Scientist: The target is a STAS domain-containing protein from Dactylosporangium. What is the site like?

Colleague: It is mostly helical, mixing hydrophobic patches with charged side chains. All structures and binding effects here are a model's predictions, not measurements.

Scientist: The target sequence is: MTAERAPQEPATPTAASPAGHVEVLVTERLDVASVRRCQAMLAHALSRHPARLIVDLSRCSGIDATGIGVLLDAHRALWRQGSRLTLRAVPPEVWRMFVLARVDHVFDVVAQESAAAVPPQAG

The starting nanobody, numbered sequentially along its chain, is: QVQLQESGGGLVQAGGSLRLSCTASGRTSSINHMGWFRQAPGKEREFVATVSLFFDYADYADSVKGRFTISRDNAKNTVYLQMNSLKPEDTAVYYCAAFDFAVDYGAEEVKYWGQGTQVTVSS

Folding the sequences together gives this model.
């Protein structure tokens, strides 16, 4: 038996993100041991239907093929809903794994300091 | 360390339908996608359909779009392939496949294979 839900209330915008961004900080390895926690966090973020999901990898200590798969799946799911994934502050170890897996050209990647857009006297 | 068990194959007339099932057991946290490949006599295994186990998206080979639907039941660790409007050229051994990740959905990217189930479509 499948219950059809009526259209829900308008989606709540991401907290204070001016372009409908959602940000997720990864604080552990993205590997088979931690993948379920990361998947749950990303799935929640996707359910908010952001224009862009930013995944900060500055605290990510490593990645394996399962972790790459999680990021690829999030990228594809966002693409299908008209949204985009951005990876921020990819550590060198993680980047080397992207290159080995030949997914280094798939992801939109930015540096850590890209969030500091306001000049010091302005803010 | 993941075992895949298919069921649901058989003989069906052209225009008919079949539903394949594949249940995963073992260390399923190491896989992010499940799907189906098929191999007709004298041909290489070819991608049919895949579904993300965690995100809301599926992908299909062009030859089956609109006729086949892949779905999942996470409570049962099971994916299904509903095959409608079957044609004689759909005759093949259908293999359940599981990936940690895949770029092109090539057979070489599959991490675990099922044993295969025969689908025969008579004209």
């Amino acid at each position: 038996m499948t219950a059809e839900r009526a259209p829900q209330e308008p989606a709540t915008p991401t907290a204070a993100s001016p372009a409908g961004h959602v940000e997720v900080l990864v604080t552990e390895r993205l590997d088979v041991a931690s993948v379920r926690r990361c998947q749950a966090m990303l799935a929640h973020a996707l359910s908010r239907h952001p224009a862009r999901l930013i995944v900060d990898l500055s605290r990510c200590s490593g990645i394996d093929a399962t972790g790459i798969g999680v990021l690829l799946d999030a990228h594809r799911a966002l693409w299908r809903q008209g949204s985009r994934l951005t990876l921020r502050a990819v550590p060198p170890e993680v980047w080397r794994m992207f290159v080995l897996a030949r997914v280094d050209h798939v992801f939109d990647v930015v540096a850590q300091e890209s969030a500091a857009a306001v000049p010091p006297q302005a803010g | 360390q993941v075992q895949l068990q298919e069921s649901g194959g058989g003989l069906v007339q052209a225009g008919g339908s079949l539903r394949l099932s594949c249940t995963a057991s073992g260390r399923t946290s190491s896989i992010n996608h499940m799907g189906w490949f098929r191999q007709a006599p004298g041909k290489e295994r070819e991608f049919v359909a895949t579904v993300s186990l965690f995100f809301d998206y599926a992908d299909y080979a062009d030859s089956v779009k609109g006729r086949f639907t892949i779905s999942r039941d996470n409570a049962k660790n099971t994916v299904y392939l509903q095959m409608n409007s079957l044609k004689p050229e759909d005759t093949a051994v259908y293999y359940c496949a599981a990936f940690d990740f895949a770029v092109d959905y090539g057979a070489e990217e599959v991490k675990y294979w099922g044993q295969g189930t025969q689908v025969t479509v008579s004209s």

How do they meet?

Colleague: In the binder's CDR1, Asn32 and His33 hydrogen-bond to the target. In CDR2, Phe54, Phe55 and Tyr57 lie against its helices, while Asp59 pairs with target Arg80. CDR3 contributes Phe101 and backbone hydrogen bonds to target Arg76.

Scientist: Is the S52R+A102Y variant a stronger binder?

Colleague: No, it is predicted to be far weaker, with no reliable pose. Ser52 grazes target Asp73, and Ala102's backbone bonds to target Arg76. Both replacements are much bulkier, so either might crowd the interface.

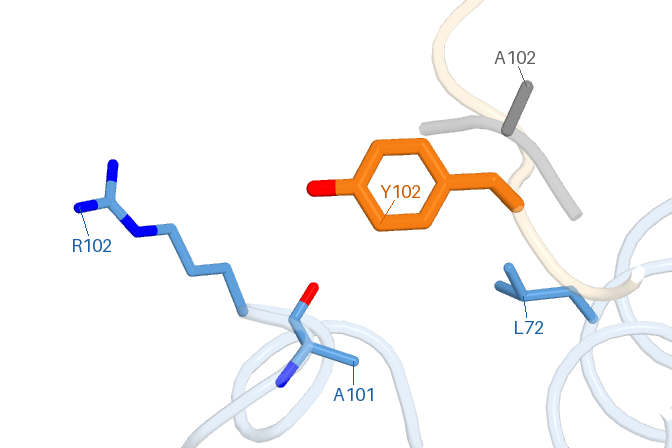
A102Y, overlaid on the earlier pose near target Leu72, Ala101 and Arg102, with the old side chain gray, the new orange and the target blue. In every panel, a dashed line is a polar contact in that particular model; some don't hold up in repeat predictions, and the text doesn't count them.

Scientist: What does N32V+S52T do to the strength of the complex?

Colleague: It weakens the modelled complex greatly, leaving the pose uncertain. Valine cannot replace Asn32's hydrogen bonds to target Gln39 and the Thr66 backbone, though threonine's extra methyl near target Asp73 may also matter.

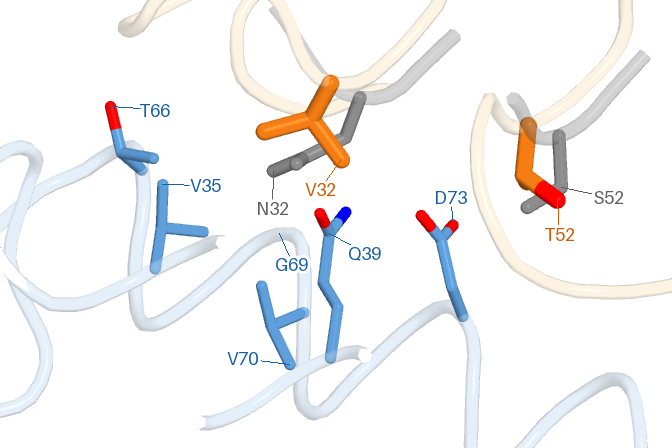
N32V+S52T beside target Gln39, Thr66, Gly69 and Asp73.

Scientist: Does S29T raise, lower or preserve binding?

Colleague: It preserves predicted binding, so the starting design stays. Serine only brushes the target, whereas threonine rests on target Arg36. That contact, and a new one between binder Phe54 and target Ala40, apparently add little.

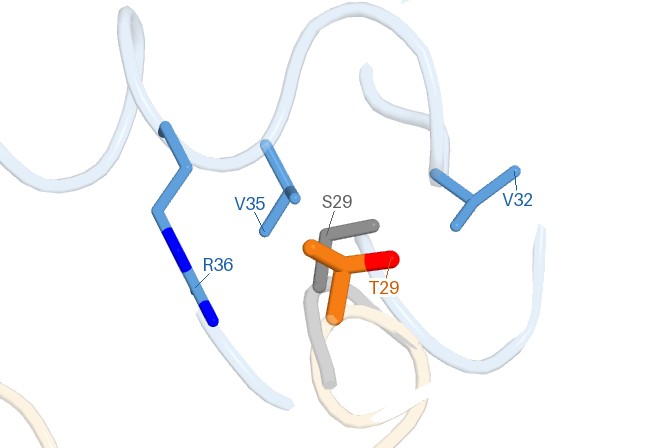
S29T near target Val32, Val35 and Arg36.

Scientist: How does S29F+F101K rate: helpful, harmful or neutral?

Colleague: Very harmful in the prediction, and no dependable pose emerges. Phe101 covers target Ala65, Ile68, Gly69, Leu72 and Ala101, a nonpolar patch likely inhospitable to lysine. The new ring at binder position 29 could also interfere.

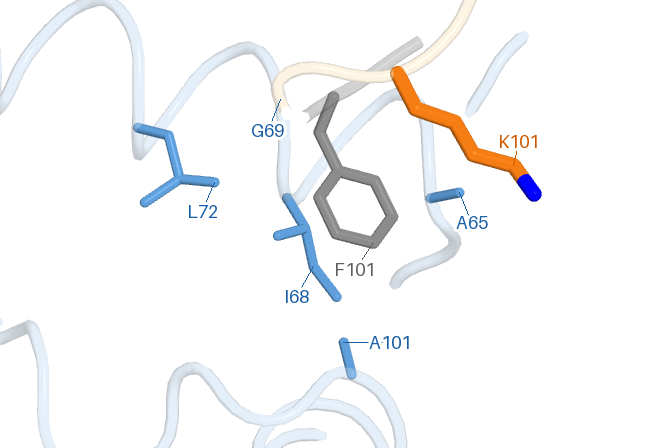
F101K at target Ala65, Ile68 and Leu72.

Scientist: Will N32S let the binder engage the target more strongly?

Colleague: No, less strongly, the model suggests. Serine still touches target Gly69 but loses the bonds to Gln39 and Thr66, probably for lack of reach. New contacts from binder Phe54 do not compensate.

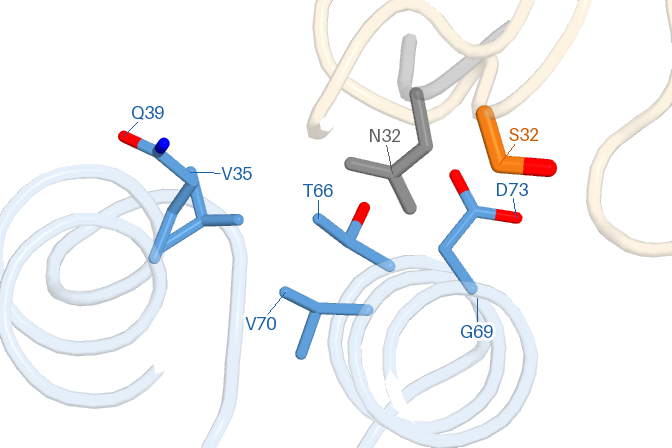
N32S among target Gln39, Thr66 and Gly69.

Scientist: Does Y105F give better affinity than the incumbent has?

Colleague: Yes, better predicted affinity, making it the new incumbent. Tyrosine scarcely meets target Arg76, but phenylalanine packs against it, so dropping the hydroxyl may let the ring settle closer. Binder Asn32 also switches its bonding from target Gln39 and Thr66 to the Gly69 backbone.

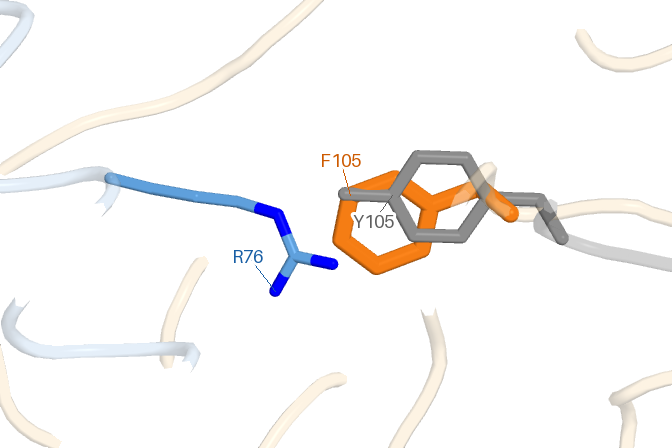
Y105F beside target Arg76.

Scientist: Is F54Y+F105T a stronger binder?

Colleague: No, it is expected to be much weaker, and its placement is unresolved. Threonine removes the ring lying on target Arg76, while tyrosine adds a hydroxyl to the ring against target Gln39. Either could be responsible.

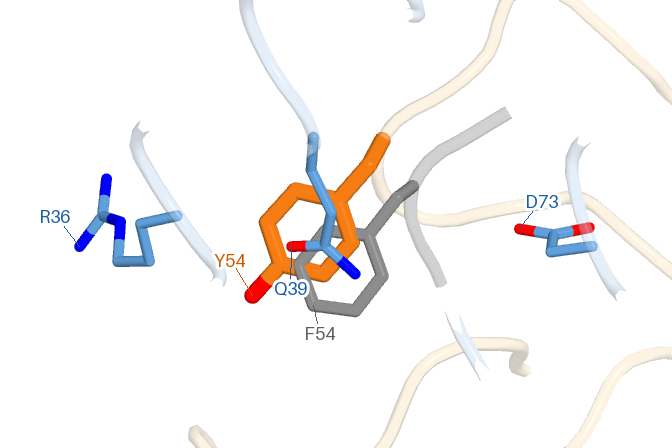
F54Y near target Arg36, Gln39 and Asp73.

Scientist: What does N32S do to the complex with Phe105 present?

Colleague: It weakens it sharply in the prediction, with no trustworthy pose. The edit removes the asparagine that bonds to target Gly69's backbone, and serine again seems too small a substitute.

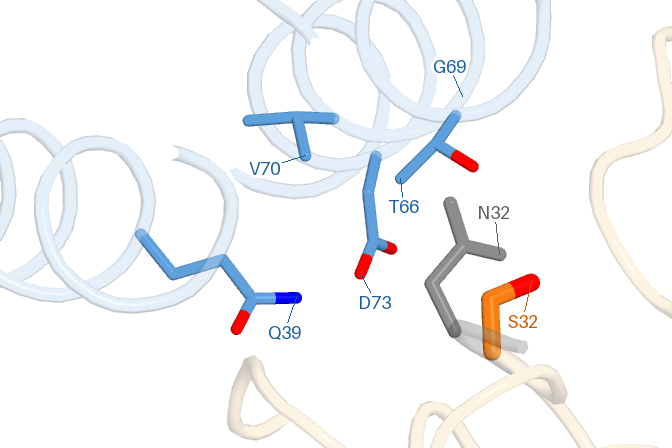
N32S near target Gly69, Val70 and Asp73.

Scientist: Does A102P raise, lower or preserve binding?

Colleague: It lowers computed binding substantially. Proline touches target Leu72, but alanine's backbone bond to target Arg76 disappears, as does binder Asn32's bond to Gly69. The rigid ring probably reshapes CDR3, at a cost that a new salt bridge from binder Asp59 to Arg76 cannot offset.

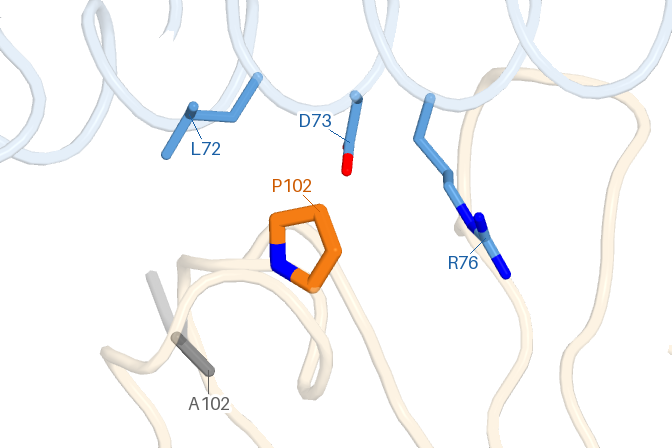
A102P near target Leu72, Asp73 and Arg76, with the old binder overlaid on the new pose.

Scientist: How does D100V+V103L rate?

Colleague: It helps, as predicted binding goes, and becomes the incumbent. Asp100 only skims the target, whereas valine packs on target Ala65, plausibly suiting that nonpolar surface better than a charge. Binder position 103 keeps its backbone bond to target Arg76. The two contributions cannot be separated.

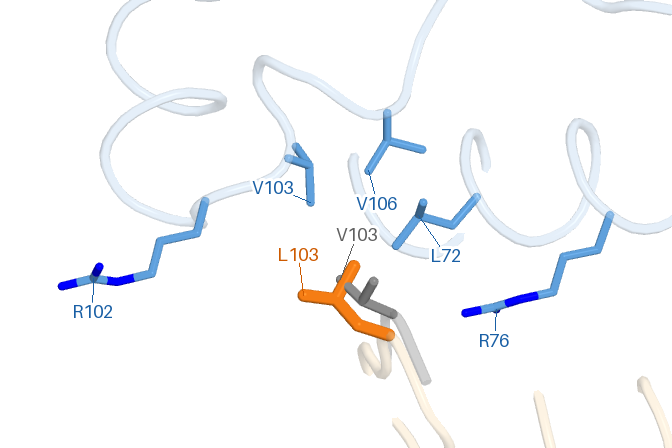
V103L near target Leu72, Arg76 and Val106.

Scientist: Will F54T+F99L let the binder engage more strongly?

Colleague: No, much less strongly in the model. Threonine adds a hydrogen bond to the existing contact with target Gln39, and neither residue at 99 steadily touches the target. CDR1 contacts rearrange, and binder His33 loses its packing on target Asp73. Phe99 might support the loops from within, but that is conjecture.

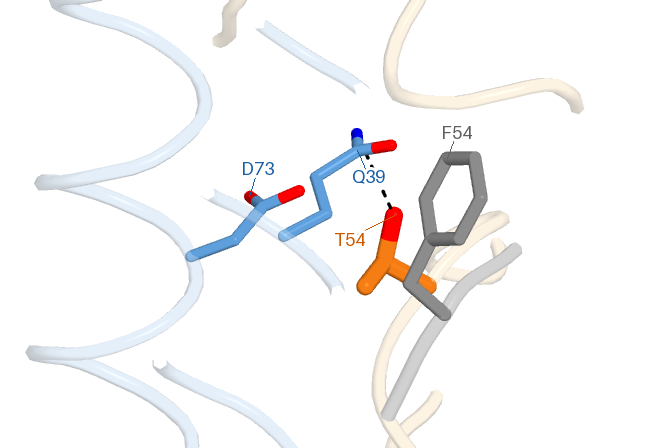
F54T beside target Gln39 and Asp73.

Scientist: Does F54T+F101V give better affinity than the incumbent?

Colleague: Yes, computed affinity improves, and both edits carry forward. Thr54 again bonds to target Gln39. Val101 covers target Ala65 and Ile68, giving up phenylalanine's reach to Leu72, Ala101 and Val103, while binder Asn32 now packs on target Gly69 instead of bonding to it. Since F54T appears in both variants, its partner edit evidently matters, casting suspicion on F99L.

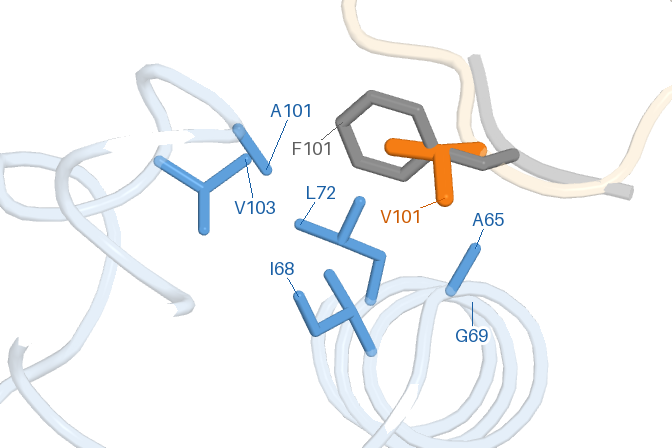
F101V at target Ala65, Ile68 and Leu72.

Scientist: Is the S30R variant a stronger binder?

Colleague: No, far weaker by prediction. Arginine, like serine, makes only glancing contact with target Val32. Yet binder His33 and Val100 lose their packing on target Asp73 and Ala65, suggesting that the long, charged side chain shifts the fit.

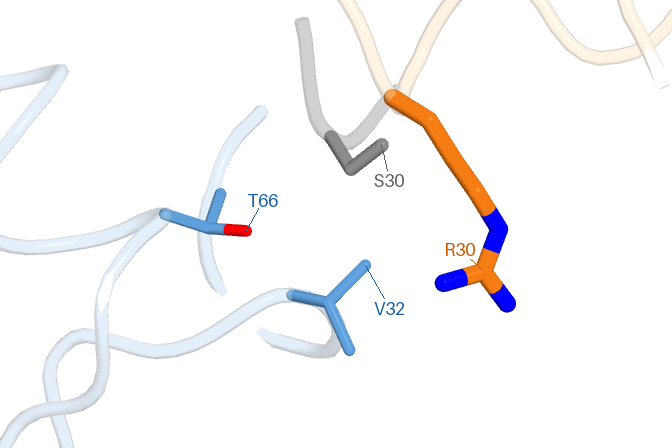
S30R near target Val32 and Thr66.

Scientist: What does A107E do to the strength of the complex?

Colleague: Nothing notable is predicted, so the incumbent stands. Neither side chain holds a contact with the target, which probably explains why the charge is tolerated.

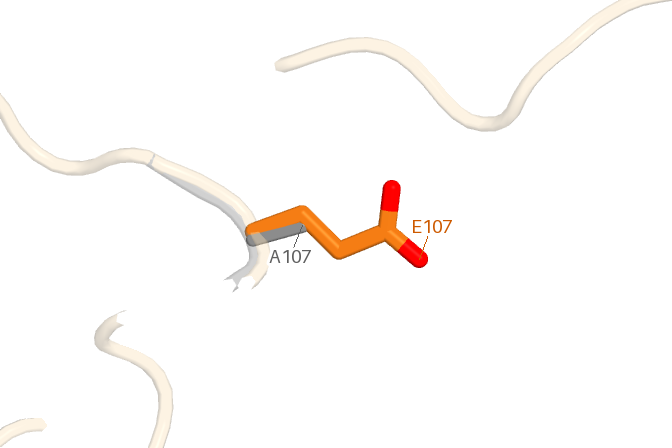
A107E, with no target residue close enough to draw.

Scientist: Does T54F+V100S raise, lower or preserve binding?

Colleague: It lowers expected binding considerably. Phenylalanine still lies on target Gln39 but cannot hydrogen-bond with its side chain, and serine gives up valine's packing on target Ala65. Both losses may contribute.

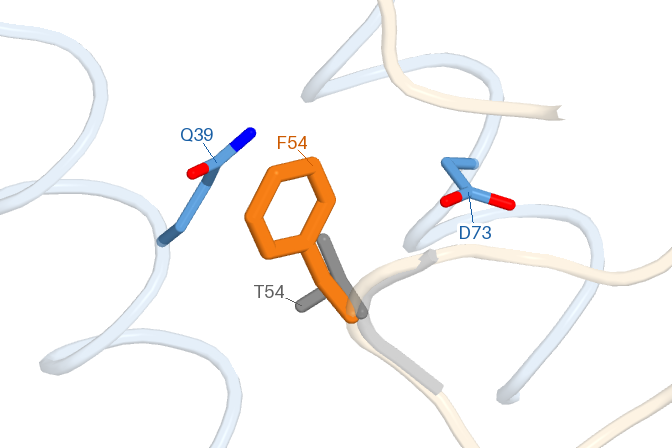
T54F beside target Gln39 and Asp73.

Scientist: How does H33E+V101L rate?

Colleague: It hurts badly in the model, which finds no convincing pose. Glutamate replaces the histidine against target Asp73, where like charges would presumably repel. Leucine might also fit target Ala65 and Ile68 differently, although the larger phenylalanine is accommodated there in earlier designs.

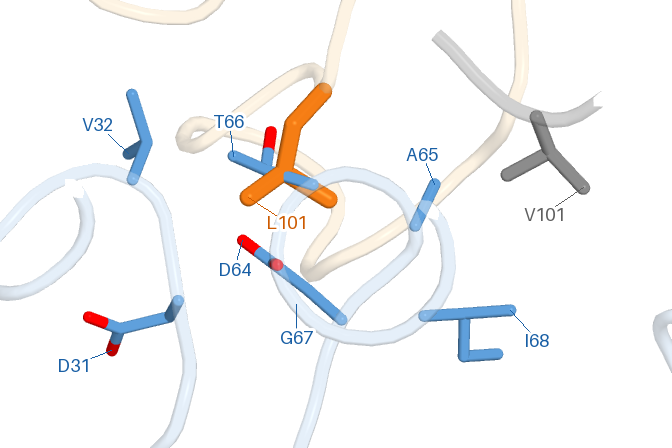
V101L, overlaid on the earlier pose near target Ala65, Thr66 and Ile68.

Scientist: Which design is best overall?

Colleague: The one carrying F54T+D100V+F101V+V103L+Y105F. It is predicted to bind far better than the start, with a confidently modelled interface.

Its sequence is: QVQLQESGGGLVQAGGSLRLSCTASGRTSSINHMGWFRQAPGKEREFVATVSLTFDYADYADSVKGRFTISRDNAKNTVYLQMNSLKPEDTAVYYCAAFVVALDFGAEEVKYWGQGTQVTVSS

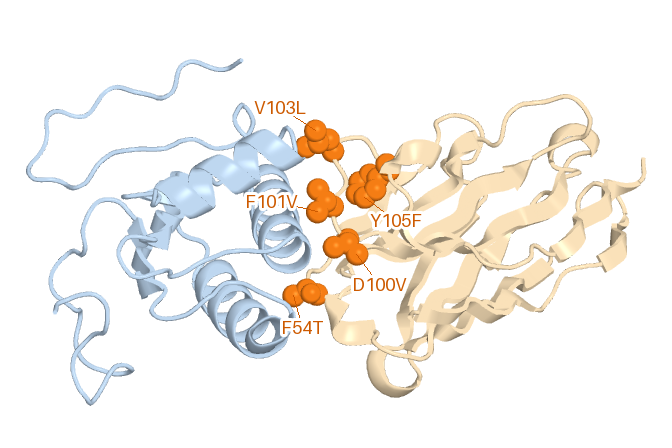
The final complex, with the target pale blue, the binder pale orange and side chains that differ from the start as orange spheres.

Scientist: So what does this target want from a binder?

Colleague: The predictions favor nonpolar CDR3 side chains: Val100 and Val101 over target Ala65 and Ile68, Leu103 on target Leu72, and Phe105 against target Arg76. Of those choices, only Phe105 is isolated as a gain. Ala102 supplies a backbone bond to Arg76.

In CDR2, they favor small hydroxyl-bearing residues, Ser52 and Thr54, bonding to target Asp73 and Gln39. The unedited Phe55 covers target Leu42, Ala43 and Leu46, Tyr57 bonds to target Asp73 and Arg76, and Ala58's backbone and the acidic Asp59 hold target Arg80. In CDR1, they favor keeping Asn32 on target Gly69 and His33 on Asp73.

They disfavor serine at binder position 32, proline at 102 and arginine at 30. More tentatively, because the evidence comes from paired edits, they argue against bulk at 52, leucine at 99, polar residues at 100 and 101, and an acid facing target Asp73.